# Side-chain swaps in an antibody Fv against a YD repeat-containing protein

The starting design was an antibody Fv that sat across the helical, strand and loop surfaces of a YD repeat-containing protein from Glycomycetaceae, possibly a single domain of it. All structures and outcomes here came from computational prediction and comparison, not from measurement.

Target: MTWTWHFTDASGEPVEAPEGGDHSNQGDAESWLGEIWRDLAEEGAVMAILKEDDRTEYEMPLTSPE

Starting design: VH: QVQLVQSGAEVKKPGASVKVSCKAFGYTFTKRDIHWVRQAPGQGLEWVGWIYPKDGETNYAQKFQGRVTMTRDTSISTAYMELSRLRSDDTAVYYCARGDGFLNRFDIWGQGTMVTVSS VL: DIQMTQSPSSVSASVGDRVTIACRASESVEIQLNWYQQRPGKAPQLLIYAAYSLYSGVPSRFSGSGSGTDFTLTINSLQPEDFATYYCQQGYSLPTTFGGGTKLEIK

Residues are numbered sequentially along each chain, and binder residues are marked VH or VL.

VH faced the target's helical region, where VH K31 and VH D33 formed salt bridges with E35 and R38, respectively. VH R32 hydrogen-bonded to target S31, and VH Y52 lay against target R38. From CDR-H3, VH F102 nestled among target W5, L33, G34, W37 and L62, while VH L103 met target Y58 and M60 and VH N104 met target P65.

VL I31, Q32 and A50 together covered target Y58 and M60. VL Y49 hydrogen-bonded to target E30, and VL Y52 to the backbone of target E57. VL L94 rested on target P65 and E66. Each mutant was compared with the incumbent, the best design up to that point.

## VH K31L

Swapping lysine for leucine in CDR-H1 was expected to enhance affinity. Leucine stayed against target E35 but gave up the salt bridge, and the model also lost the VH R32 hydrogen bond to target S31 and the VH L103 contact with target M60. These losses do not explain a gain, although an exposed salt bridge often barely repays the cost of stripping water from its charges. The mutant became the incumbent.

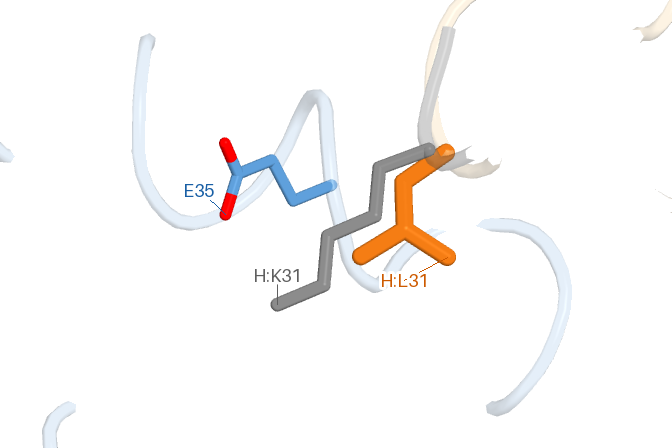
VH K31L beside target E35, with the old side chain in gray, the new one in orange and the target in blue. In every panel, a dashed line is a polar contact in that particular model; a bond that most other predictions lack is treated as absent in the text.

## VH Y52L

Leucine in place of this CDR-H2 tyrosine came out behind in the prediction, and the incumbent stood. The tyrosine had lain against target R38, and aromatic rings generally suit arginine's flat, charged end. Losing the ring may have mattered, but the mutant could not be placed reliably enough to read its contacts.

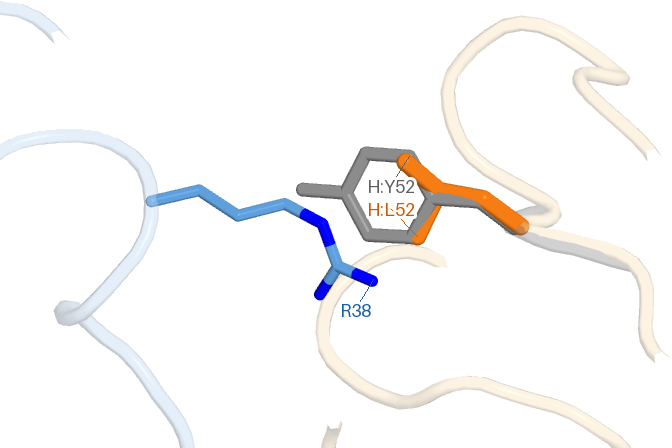
VH Y52L with target R38.

## VH Y52A

Alanine at the same position was also predicted to diminish binding. Again the model gave no trustworthy arrangement. Since neither a methyl group nor a larger aliphatic side chain could stand in for tyrosine, target R38 probably favored the broad ring. Tyrosine was retained.

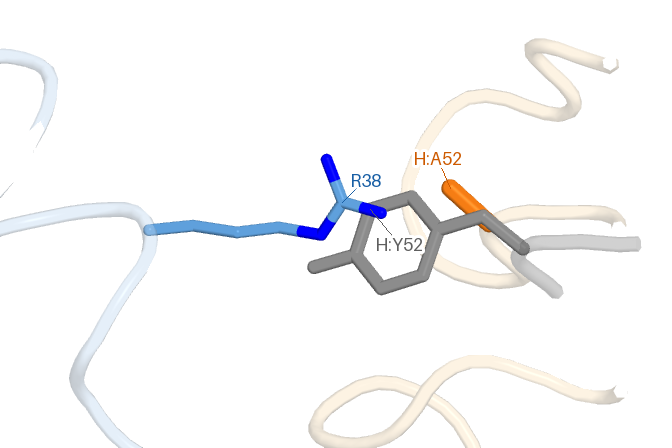
VH Y52A with target R38.

## VH D100M

This CDR-H3 swap was expected to reduce affinity and was dropped. The aspartate had only grazed target G34 and W37, and the methionine mutant's placement was uncertain. Such light contacts do not account for the result, though aspartate may have helped to shape the loop.

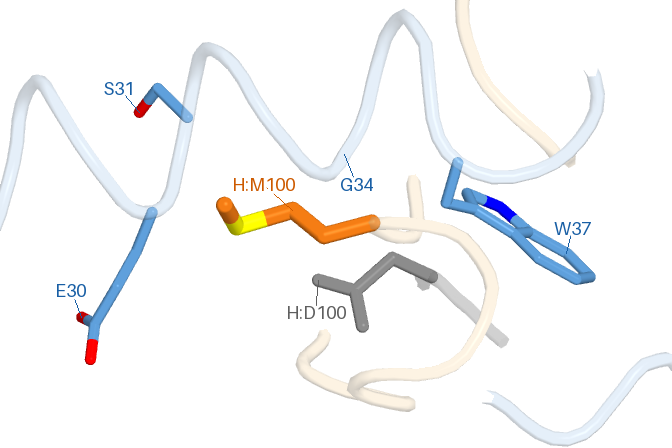
VH D100M with target E30, S31, G34 and W37.

## VH R32S

With serine replacing this CDR-H1 arginine, the mutant fell behind in the prediction. In the incumbent's model, arginine hydrogen-bonded to the backbone of target S31 and lay along G34 and E35. Serine was probably too short to span that stretch of helix, although no dependable pose was available to confirm it. Arginine stayed.

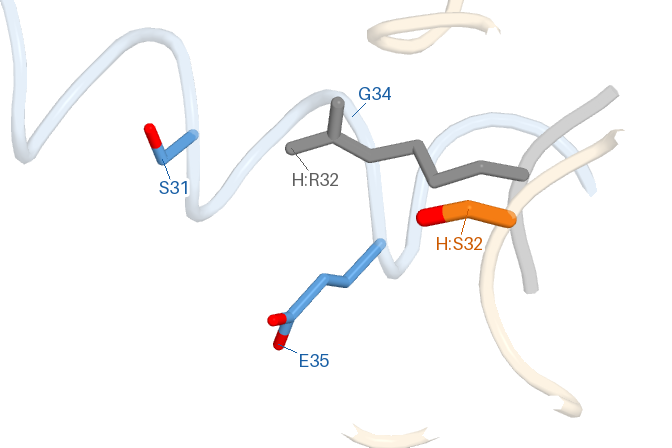
VH R32S with target S31, G34 and E35.

## VH G101R

Putting arginine at this CDR-H3 glycine left predicted binding about the same. Glycine had brushed target W37 and S64, whereas arginine lay against target G27 and E30 and made a backbone hydrogen bond to E30. The binder also adopted a different pose, so the new contacts belonged to an alternative fit that offered no clear advantage. The incumbent was kept.

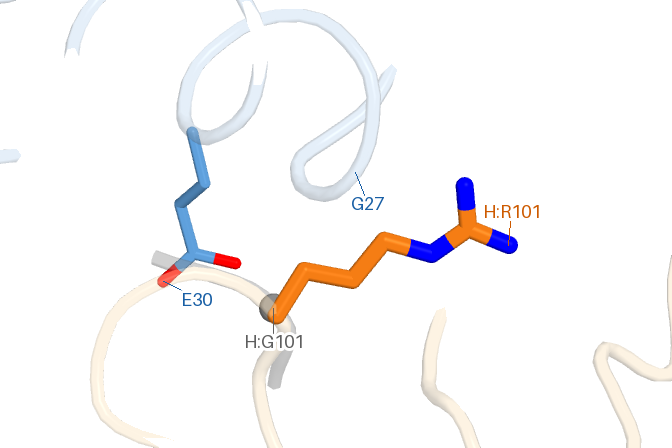
VH G101R with target G27 and E30, the old binder superimposed on the new pose.

## VL L94Y

Tyrosine in place of this CDR-L3 leucine was predicted to boost binding. In the incumbent, leucine had only skimmed target P65 and E66, while tyrosine settled against target S64. The longer side chain, with its ring and polar tip, plausibly made a better partner for the target's terminal loop. The new incumbent carried VH K31L/VL L94Y.

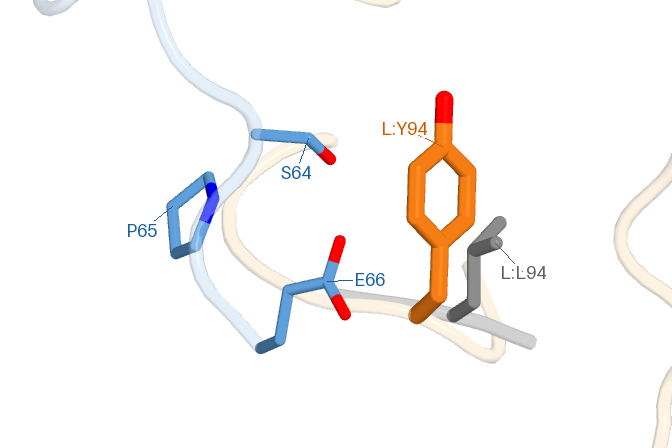
VL L94Y with target S64, P65 and E66.

## VH G101V

The valine mutant came out far behind in the prediction and was discarded. Valine met target W37 more fully than glycine had, VH F102 gained target M60, and VL Y92 made a backbone hydrogen bond to target S64. However, VH F102 lost target G34, and VH L103 lost target E30 and Y58. A branched residue here probably distorted CDR-H3 at its neighbors' expense, a cost that arginine may have avoided through its flexibility and different pose.

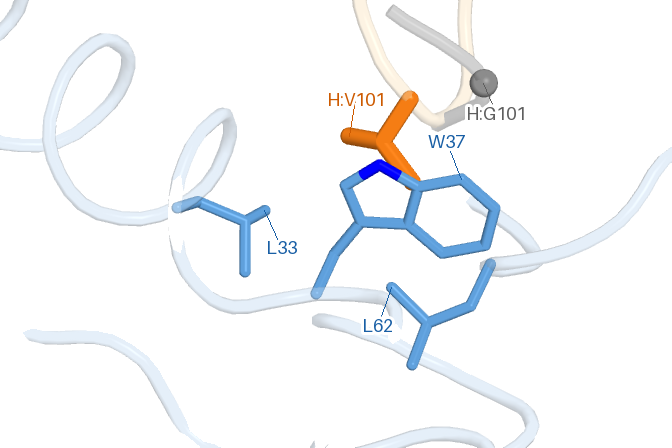
VH G101V with target L33, W37 and L62.

## VH R32K

Exchanging arginine for lysine was expected to reduce affinity. Arginine had hydrogen-bonded to the backbone of target S31 and rested on G34, but lysine made only glancing contact with target S31 and E35. New contacts from VL I31 to target Y58 and from VL S53 to target Q26 did not compensate. Together with the serine result, this suggested that arginine's reach and hydrogen-bonding geometry mattered beyond its charge, and it remained in place.

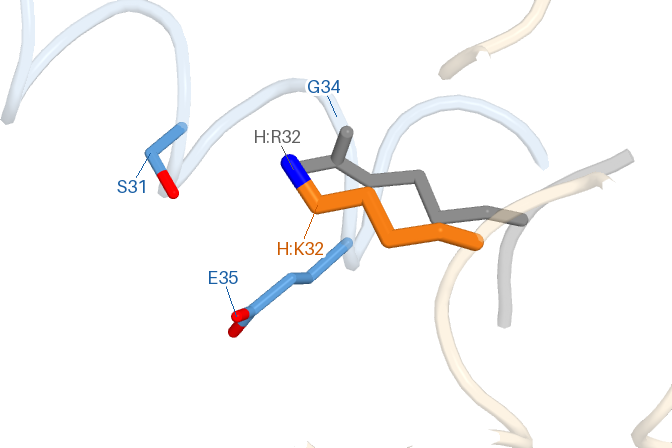
VH R32K with target S31, G34 and E35.

## VH L31H

Histidine at VH position 31 was predicted to diminish binding relative to leucine. It kept the contact with target E35 and added a hydrogen bond, while VL I31 gained target Y58, so the contacts alone do not explain the decline. As with lysine, a polar interaction with this glutamate may not have repaid its desolvation cost. Leucine was carried forward.

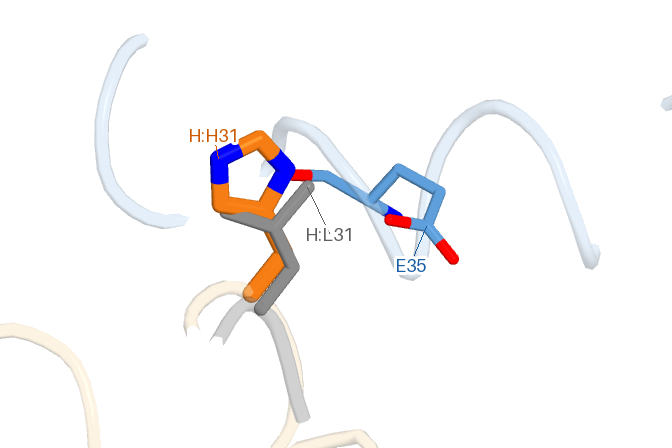
VH L31H with target E35.

## VL Q32V

The prediction put this CDR-L1 mutant behind the incumbent, and glutamine stayed. Both side chains touched target M60, so the visible changes lay elsewhere. VH F102 gained target M60, VL I31 gained target Y58, and VL S53 bonded to target Q26. Meanwhile, VH R32 lost its hold on target S31 and G34, and VH L103 lost target Y58. The shorter, branched residue may have shifted how the Fv was seated.

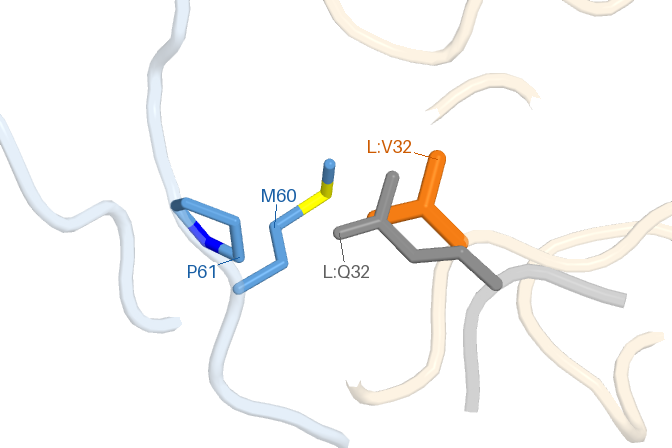
VL Q32V with target M60 and P61.

## VL T96F

Phenylalanine for threonine in CDR-L3 was expected to enhance affinity greatly. Threonine had made no consistent contact, whereas the new ring reached target P65. Aromatic faces pair well with proline rings, and this one probably filled unused space. VL I31 also gained target Y58 and VL S53 hydrogen-bonded to target Q26, while VL Y94 left target S64. Those two gains had also appeared in losing mutants, making the proline contact the likelier cause. The swap joined the incumbent.

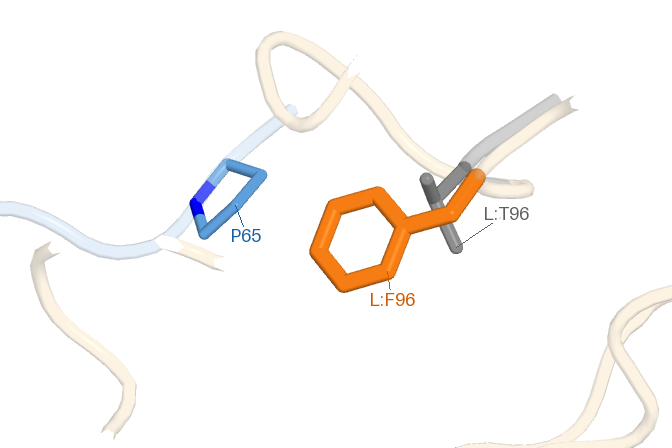
VL T96F with target P65.

## VL Y94D

Aspartate at VL position 94 was predicted to diminish binding sharply. Tyrosine had by now come to rest on target P65, but aspartate found no stable partner, and VL F96 lost that proline too. A new salt bridge from VH R32 to target E35 and a contact from VL Y92 to target P65 did not make up the difference. Removing the ring probably undid the packing around the proline, and repulsion from target E66 may have contributed. Tyrosine was kept.

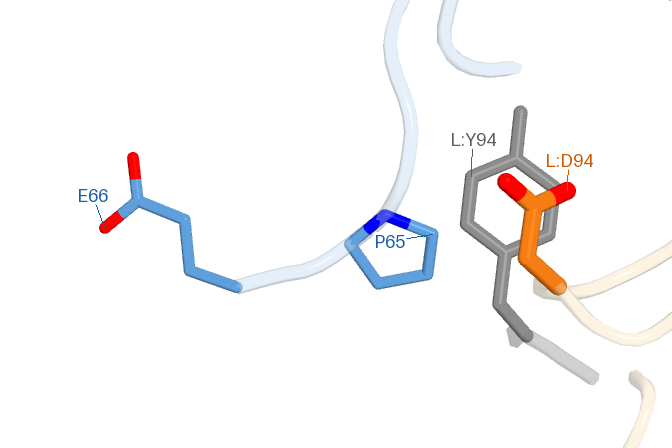
VL Y94D with target P65 and E66.

## VL Y92I

This CDR-L3 swap came out about level in the prediction. Tyrosine and isoleucine both lay at the fringe of target P65 and E66, so there was apparently little to gain or lose. The incumbent was unchanged.

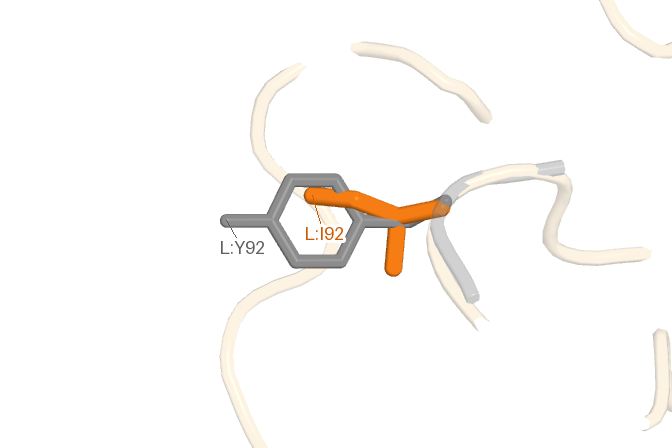
VL Y92I, with no target residue near enough to be drawn.

## VL Y52K

Lysine for this CDR-L2 tyrosine made little difference to expected affinity and was not adopted. The hydrogen bond to the backbone of target E57 gave way to a faint contact with the same residue, suggesting that the bond had contributed little.

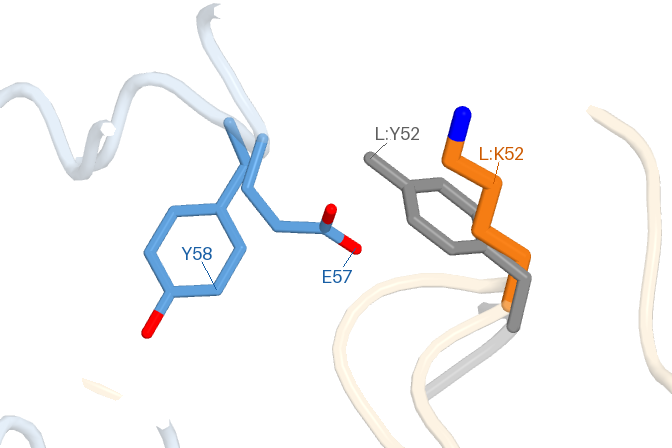
VL Y52K with target E57 and Y58.

## VH K31L/VL L94Y/VL T96F

The best design combined these three swaps and came out far ahead of the starting Fv in the prediction. Its interface was modelled with moderate confidence.

Final design: VH: QVQLVQSGAEVKKPGASVKVSCKAFGYTFTLRDIHWVRQAPGQGLEWVGWIYPKDGETNYAQKFQGRVTMTRDTSISTAYMELSRLRSDDTAVYYCARGDGFLNRFDIWGQGTMVTVSS VL: DIQMTQSPSSVSASVGDRVTIACRASESVEIQLNWYQQRPGKAPQLLIYAAYSLYSGVPSRFSGSGSGTDFTLTINSLQPEDFATYYCQQGYSYPFTFGGGTKLEIK

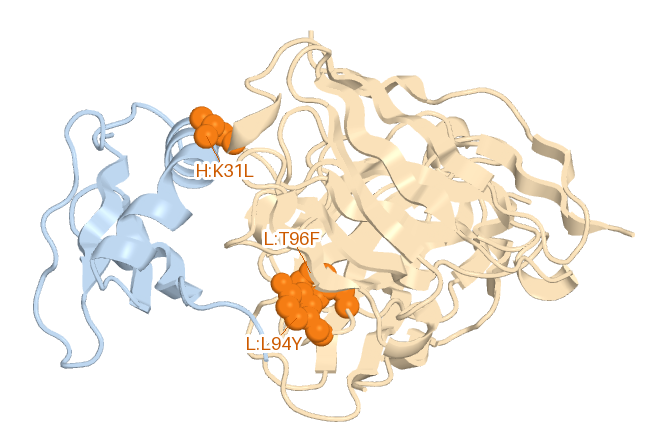
The final complex, with the target in pale blue, the binder in pale orange and the side chains changed by VH K31L/VL L94Y/VL T96F as orange spheres.

## What this target wants from a binder

The predictions favored aromatic side chains at VL 94 and VL 96 around target P65, with phenylalanine at VL 96 giving the largest gain. Along the target's helix, they favored leucine over lysine or histidine at VH 31 beside E35, arginine at VH 32 reaching the S31 backbone, and tyrosine at VH 52 against R38.

The modelled interface also retained VH F102 in the hydrophobic patch around target W37, nonpolar cover for target Y58 and M60, the VH D33 salt bridge to target R38 and the VL Y49 hydrogen bond to target E30. VH F102, VH D33 and VL Y49 were never swapped, so their importance was inferred from contacts alone. Aspartate at VH 100 and glutamine at VL 32 were each preferred to the one alternative tried, whereas VL 52 and VL 92 each tolerated a change.

The predictions argued most strongly against valine at VH 101 and aspartate at VL 94. They also gave no reason to pursue hydrogen bonds or salt bridges for their own sake, since several mutants gained one and still came out behind.